# Designing a nanobody against an anti-sigma factor antagonist

The surface this nanobody covers is a mostly helical patch, bordered by loops, on an anti-sigma factor antagonist from Thermodesulfobacteriota. It mixes hydrophobic side chains with serines and charged residues. The structures and binding effects described here are computed estimates, and none has been measured.

Target sequence: MDITCTLSNNRALVGLSGRMDAVTAPAFEQHCESLITQGTTAVIADMSGLEYISSAGLRSILSSAKKLRTAGGNLSFCGMTGMVDEVFRVSGFFKMFRVFATKDEALAE

Starting nanobody: EVQLVESGGGLVQAGGSLRLFCAASGFTLSNAMVAWLRQAPGKRREWVALIFDESTFLYADSVKDRFTISRDNAKNTVSLQMNSLKPEDTAIYFCARLREGRGVLWGQGTQVTVSS

The two are predicted to dock like this:
């Protein structure tokens, strides 16, 4: 899984591509922890490049969201399609998180 | 062959209780992430509850404090205890399991009808 990051106005746009599973999910958690240490606690995860997410990936999202919330921020999402969209719906994540169709919509907030 | 089968649905008076079961065959539900969703007539399927593991349970606001999700590893089942039922809880209830590399496995659904 490849991670990109753009910082703007105390927000991080974190692009995810490939697969988020038990092997790759720790990298996302570590990236969010690093952002918190740097003082950035509002994170938008751009899921448009993510082809797959496992239960371990969902667990990492819940853990990271809790850490960001505790630090006074939040975790939101954009660009979900295909299998990842279905998994988020089944897991109730659309009820728990702000999810935008596009990154432009997420950034406009 | 792997399957999820829901059971325990039926007709109940408002204020009553039902317990739904989700039974797995061909695999174990221990440590599995299992969700309940429901679909009312003419509406989109909506998420109801999730058991993530033995300590993490999540609920939709509309059912919080009325519904309880639990897992019985000995019987290889996940259940949904539904108390204080309302007519708006009327729906087909589905269980679903996230599978590694294979997406979501769905059951066939069980009908719950709450009469006023």
């Amino acid at each position: 899984m490849d991670i990109t990051c753009t910082l703007s106005n105390n927000r991080a746009l974190v692009g995810l591509s490939g697969r988020m599973d038990a092997v790759t999910a720790p990298a996302f958690e570590q990236h969010c922890e690093s952002l918190i240490t740097q003082g950035t606690t509002a994170v938008i995860a751009d899921m448009s490049g993510l082809e797959y997410i496992s239960s371990a990936g969902l667990r990492s999202i819940l853990s990271s969201a809790k850490k960001l919330r505790t630090a006074g921020g939040n975790l939101s999402f954009c660009g979900m399609t295909g299998m990842v969209d279905e998994v988020f719906r089944v897991s109730g994540f659309f009820k728990m998180f702000r999810v935008f169709a596009t990154k432009d919509e997420a950034l406009a907030e | 062959e792997v399957q999820l089968v829901e059971s325990g649905g039926g007709l109940v008076q408002a204020g009553g209780s039902l317990r739904l079961f989700c039974a797995a065959s061909g695999f174990t539900l221990s440590n599995a992430m299992v969700a309940w969703l429901r679909q009312a007539p003419g509406k989109r399927r909506e998420w109801v509850a999730l058991i993530f593991d033995e300590s993490t349970f999540l609920y939709a606001d509309s059912v919080k404090d009325r519904f309880t999700i639990s897992r019985d590893n000995a019987k290889n089942t996940v259940s949904l205890q539904m108390n204080s039922l309302k007519p708006e809880d009327t729906a087909i209830y589905f269980c679903a399991r996230l599978r590694e590399g294979r997406g979501v496995l769905w059951g066939q659904g069980t009908q719950v009808t709450v009469s006023s």

Numbering runs sequentially along each chain, without an antibody numbering scheme. The target's helices present L58, R59 and L62 in one stretch, and E86, V87, V90 and S91 in another, with R19 and Y52 in adjoining loops. At the start, the binder's CDR2 lies against the first stretch, its framework and CDR1 meet V90 and S91, and its CDR3 extends from V90 to Y52.

Each candidate is made from the best design so far, called the reference, and compared with it. Changes are always in the binder.

## 1. Positions 33, 58 and 103

The first candidate changes M to L at position 33 (CDR1), L to I at position 58 (CDR2) and G to A at position 103 (CDR3). Predicted affinity falls.

Binder L33 keeps the contact with target L58 and adds target S55, while binder I58 reaches target L62 as well as M96. Elsewhere, binder L98 leaves target S54 and S55, and binder W106 loses its hydrogen bond to target E86. These losses may outweigh the gains, but no single change can be blamed.

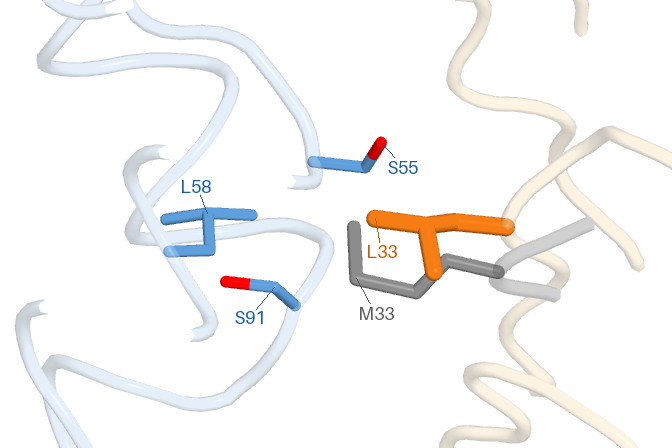
M to L at position 33 beside target S55, L58 and S91, with the old side chain gray, the new one orange and target residues blue. Here and below, any dashes link polar atoms that lie close in one sampled model; the discussion ignores those that don't recur across predictions.

## 2. Position 58

With L to E at position 58 alone, the candidate is predicted to bind more tightly.

The glutamate touches target M96, just as the leucine does. Binder M33 gains a backbone hydrogen bond to target S55, and binder W47 bonds to the backbone of target S91, although W106 again loses its bond to target E86. An acid may suit this site because target K66 is nearby, but no salt bridge appears in this model. The candidate becomes the reference.

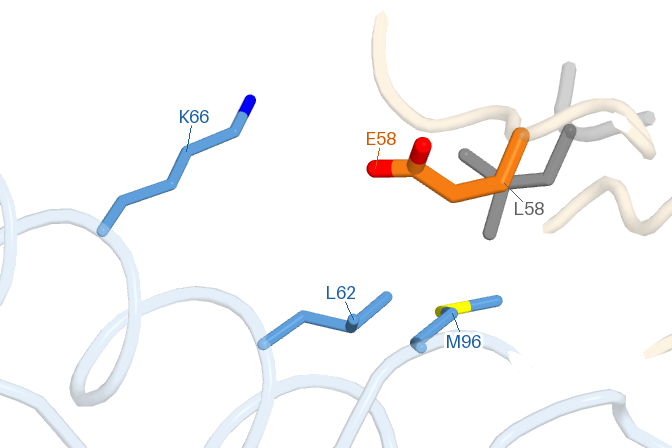
L to E at position 58, with target L62, K66 and M96.

## 3. Position 52

Changing F to Y at position 52, in CDR2, makes predicted binding much weaker.

The phenylalanine lies against target S55, L58, R59 and L62. Tyrosine keeps R59 and L62 and forms a backbone hydrogen bond to R59, but leaves S55 and L58. The salt bridge between binder D53 and target R59 also disappears. A hydroxyl needs both room and a polar partner, and this closely fitted site probably cannot accommodate it without shifting the loop.

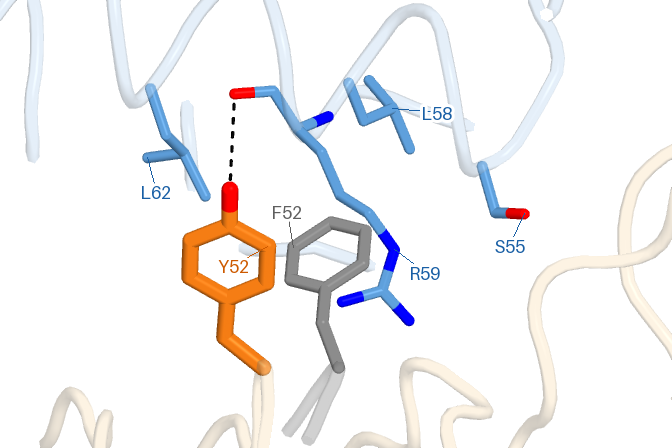
F to Y at position 52, with target S55, L58, R59 and L62.

## 4. Positions 33 and 52

Here M to L at position 33 accompanies F to Q at position 52, and the modelled interface deteriorates sharply.

Glutamine retains only target R59 from the ring's former partners, and binder D53 again loses its salt bridge. Binder L33 touches target S55, L58 and R59 but lacks methionine's backbone hydrogen bond. A flexible amide is plausibly a poor cover for the target's leucines, though the two changes are not separated.

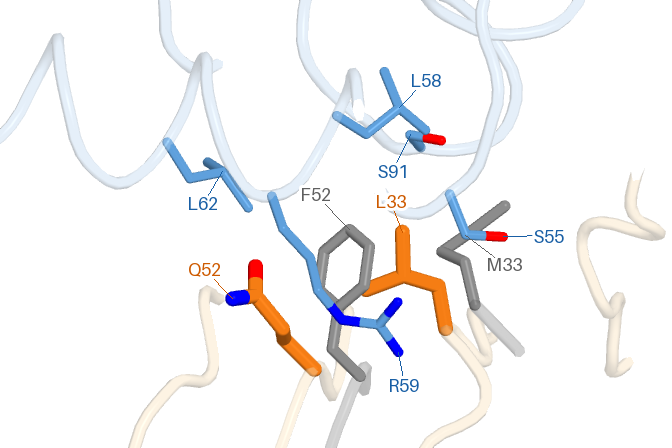
M to L at position 33 and F to Q at position 52, with target S55, L58, R59, L62 and S91.

## 5. Positions 33, 99 and 103

This candidate carries M to Y at position 33, R to F at position 99 and G to I at position 103. Predicted affinity falls steeply.

In the reference, binder M33 meets target S55 and S91, while CDR3 residues R99 and G103 only graze target Y52 and M83, respectively. The candidate cannot be placed reliably on the target, so its contacts are unknown. Crowding at position 33 or a distorted CDR3 is possible, but either is conjecture.

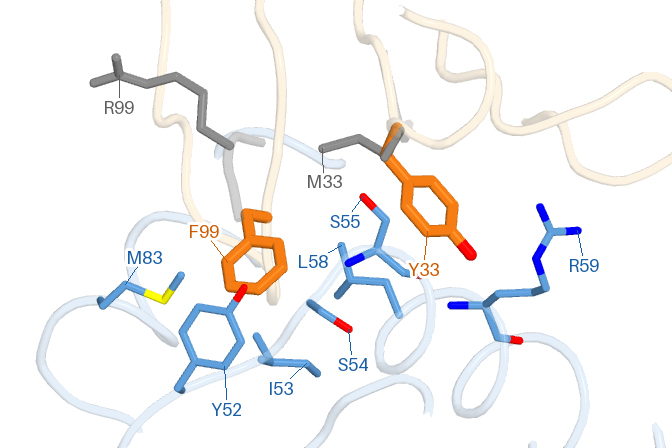
M to Y at position 33 and R to F at position 99, overlaid on the earlier pose near target Y52, S55, L58 and M83.

## 6. Position 101

After G to Y at position 101, in CDR3, predicted affinity is essentially unchanged.

Tyrosine preserves glycine's backbone hydrogen bond to target Y52, rests against target R19 and Y52, and hydrogen-bonds to R19. The added contacts bring no net benefit, perhaps because they are exposed to water, which competes for polar groups. The reference keeps its glycine.

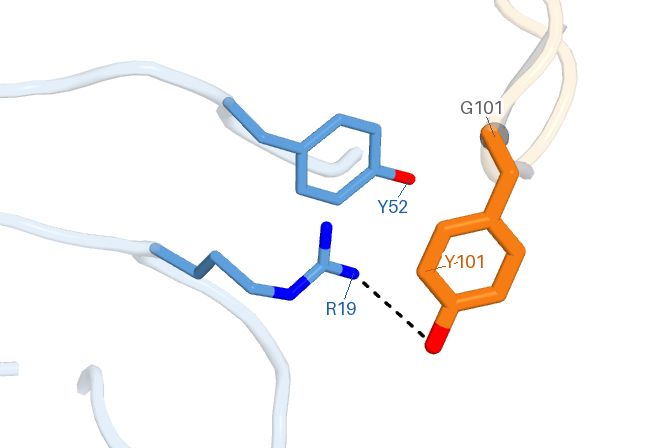
G to Y at position 101, with target R19 and Y52.

## 7. Positions 54, 101 and 104

The changes are E to D at position 54 (CDR2), G to D at position 101 and V to F at position 104 (both CDR3). The modelled interface improves.

Binder E54 has no persistent partner, whereas the shorter D54 forms a salt bridge with target R59. Binder D101 trades the backbone bond to target Y52 for a salt bridge with target R19. Binder F104 adds target V87 to valine's contacts with E86 and V90. Charge pairing and wider hydrophobic coverage could both contribute, and all three changes pass into the reference.

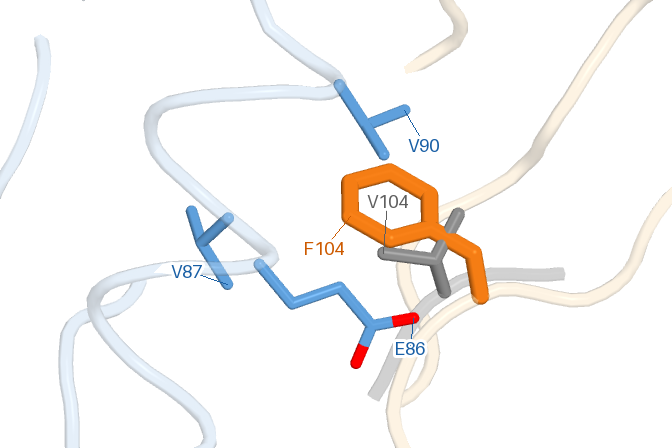
V to F at position 104, with target E86, V87 and V90.

## 8. Positions 52, 101 and 104

Combining F to W at position 52, D to W at position 101 and F to M at position 104 gives a candidate predicted to bind far more weakly.

Binder W52 touches the same target residues as the phenylalanine, but neighboring D53 loses its hydrogen bonding to target S55. Binder W101 lies against target R19 and Y52 without the salt bridge, and M104 gives up target V87. The lost polar interactions may matter more than the added aromatic surface, though the causes cannot be untangled.

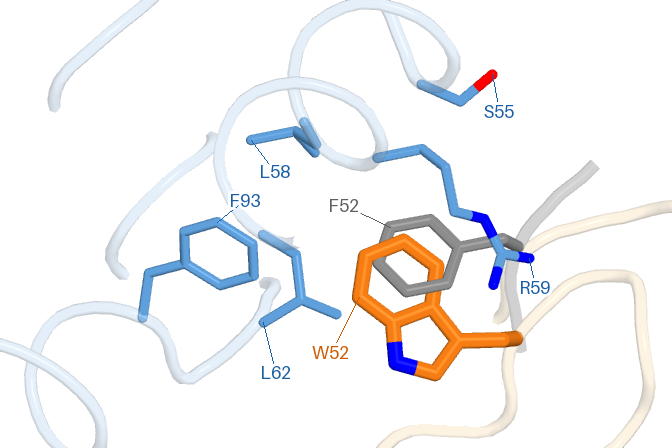
F to W at position 52, with target S55, L58, R59, L62 and F93.

## 9. Position 54

When the only change is D to S at position 54, predicted affinity falls.

The aspartate pairs with target R59, while serine has no lasting contact. Binder D53 also loses its backbone bond to target S55. This single change suggests that a short acidic side chain helps hold CDR2 beside the arginine, so D54 stays.

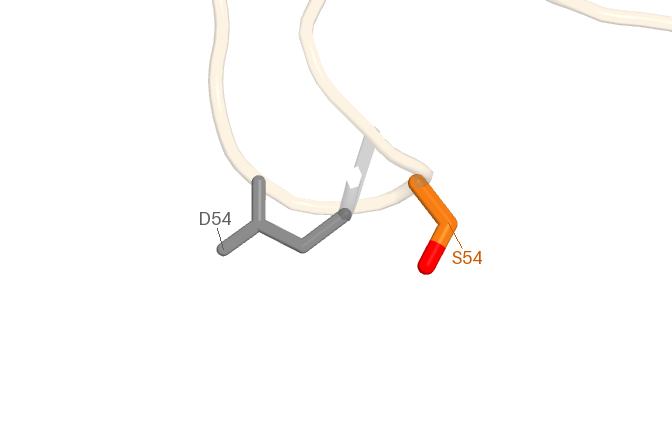
D to S at position 54, with the old binder overlaid on the new pose and no target residue close enough to draw.

## 10. Position 96

A to P at position 96, at the base of CDR3, leaves predicted binding weaker.

Alanine only brushes target V90, and proline sits against it more fully, so the contacts do not explain the decline. Proline restricts the backbone and lacks an amide hydrogen, which may disturb the strand leading into the loop.

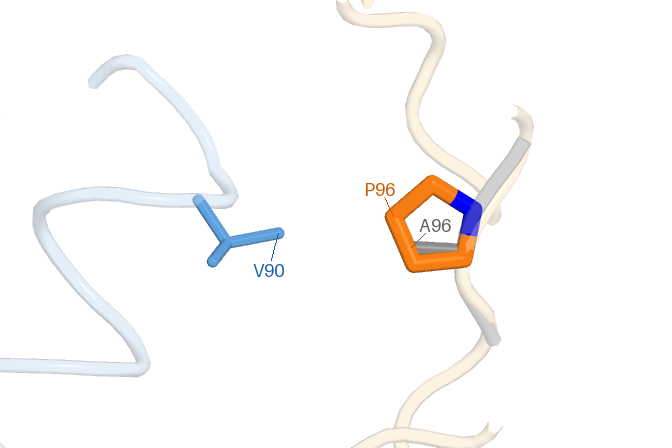
A to P at position 96, with target V90.

## 11. Position 50

With L to E at position 50, in CDR2, the modelled interface is about as good as before.

Both side chains lie against target S91, whose small polar side chain seems to tolerate either neighbor. Binder E46 gains a salt bridge with target K95, while binder W47 loses K95 and binder F52 loses target F93. These shifts may cancel, and L50 is retained.

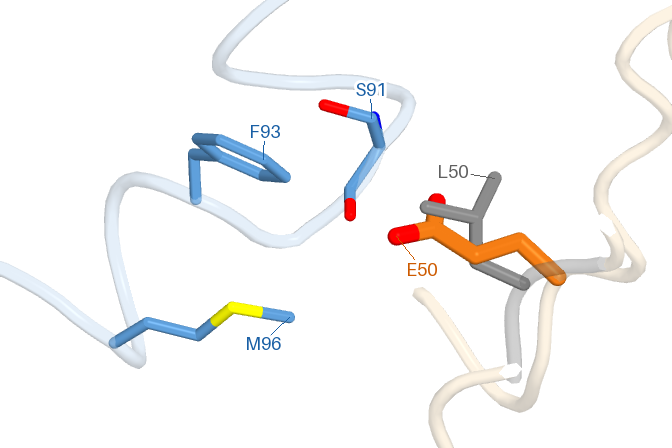
L to E at position 50, with target S91, F93 and M96.

## 12. Positions 35, 50 and 104

This candidate has A to S at position 35 (CDR1), L to I at position 50 and F to L at position 104. It is predicted to bind more weakly.

Binder S35 keeps alanine's contact with target V90 and adds a hydrogen bond to its backbone. Binder I50 still meets target S91, but L104 does not reach target V87. Binder F52 also leaves target L58 and R59, and W47 loses its bond to the S91 backbone. The new hydrogen bond apparently cannot compensate for this loosening.

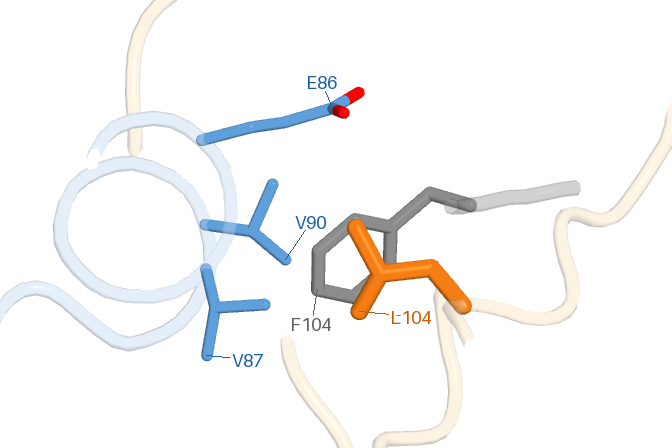
F to L at position 104, with target E86, V87 and V90.

## 13. Positions 56 and 104

T to M at position 56, in CDR2, comes with F to I at position 104. Predicted affinity rises.

Threonine scarcely reaches target R59, whereas the long, flexible methionine lies along target R59, L62, S63 and K66. Binder I104 keeps target E86 and V90 but gives up V87. The wider coverage by M56 is the likelier source of the gain, although neither change is tested alone. Both enter the reference, in which binder E58 forms a salt bridge with target K66 and D54 no longer pairs with R59.

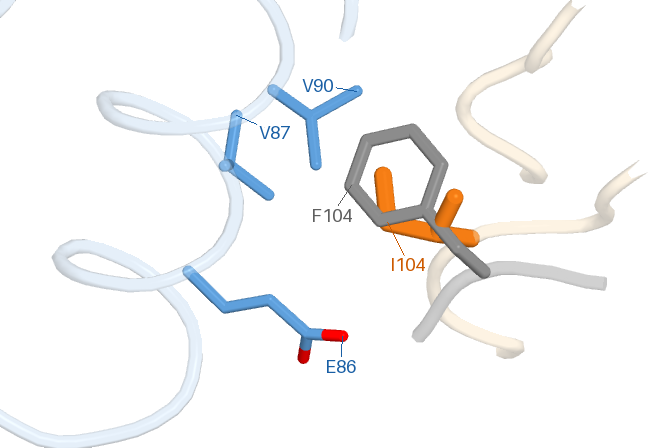
F to I at position 104, with target E86, V87 and V90.

## 14. Positions 53 and 58

With D to S at position 53 and E to Q at position 58, both in CDR2, predicted binding is much weaker.

Binder S53 loses the salt bridge with target R59 and only skims target S55. Binder Q58 keeps target M96 but loses L62 and the salt bridge with K66. Binder D54 resumes pairing with R59, without rescuing the candidate. The result suggests that CDR2 needs negative charge opposite this basic helix, though each acid's share is unknown.

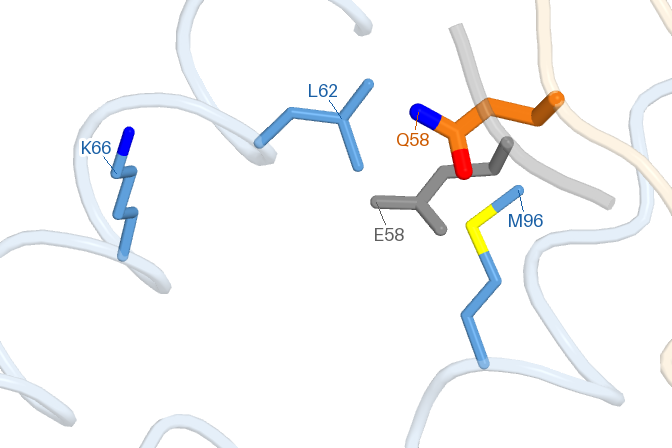
E to Q at position 58, with target L62, K66 and M96.

## 15. Position 98

Predicted affinity holds roughly steady after L to R at position 98, in CDR3.

Leucine touches target S54 and V87. Arginine keeps V87, adds target M83 and hydrogen-bonds to the backbone of target I53. Its hydrocarbon stem can probably stand in for leucine while its charged tip finds a polar partner. With no clear gain, L98 remains.

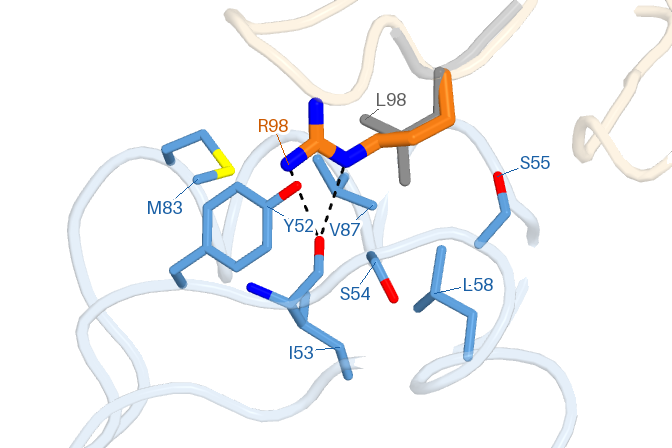
L to R at position 98, with target I53, S54, M83 and V87.

## 16. Position 98

On changing L to I at position 98, the modelled interface deteriorates.

Isoleucine retains target V87 but loses target S54. Binder D101 loses its backbone bond to target Y52, and binder S55 loses its hydrogen bond to target R59. Unlike leucine and arginine, isoleucine branches next to the backbone, which may limit its reach toward the target's loop. The change is not kept.

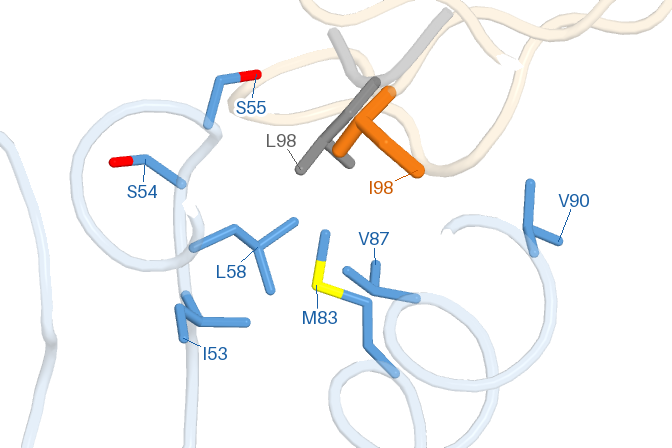
L to I at position 98, with target I53, S54, M83 and V87.

## What this target wants

The best design overall is candidate 13, predicted to bind far more tightly than the start. It carries E to D at position 54, T to M at position 56, L to E at position 58, G to D at position 101 and V to I at position 104.

Final nanobody: EVQLVESGGGLVQAGGSLRLFCAASGFTLSNAMVAWLRQAPGKRREWVALIFDDSMFEYADSVKDRFTISRDNAKNTVSLQMNSLKPEDTAIYFCARLREDRGILWGQGTQVTVSS

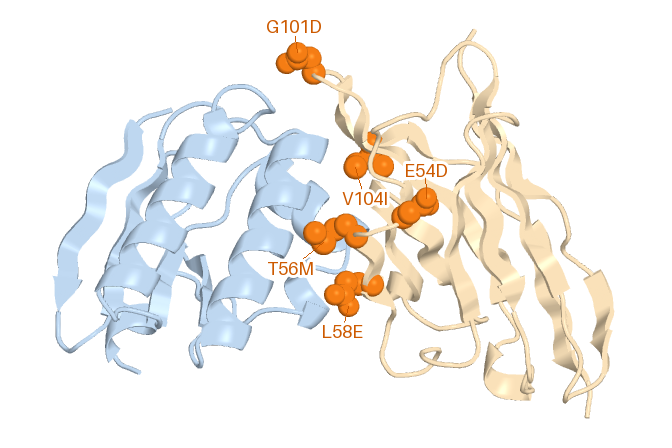
The whole final complex, with the target pale blue, the binder pale orange and side chains that differ from the start shown as orange spheres.

The predictions favor a CDR2 that combines hydrophobic cover with negative charge. Binder F52 covers target L58 and L62, M56 extends along the same helix, and D53 and E58 pair with target R59 and K66. Aspartate also fares better than serine at position 54, although its salt bridge comes and goes.

Around target V90 and S91, the favored designs keep binder M33, A35, L37, W47 and W106, with a hydrophobic residue at position 104. In CDR3, leucine or arginine at position 98 covers target V87, and D101 pairs with target R19, though its individual benefit is untested. Position 50 accepts leucine or glutamate.

The predictions argue against proline at binder position 96, isoleucine at position 98 and removing the CDR2 acids. Every candidate that replaces binder F52 or M33 also fares worse, although only tyrosine at position 52 is tested alone. Added bulk or an extra contact is not enough here, and the favored designs preserve the fit around F52 while matching the target's positive charges.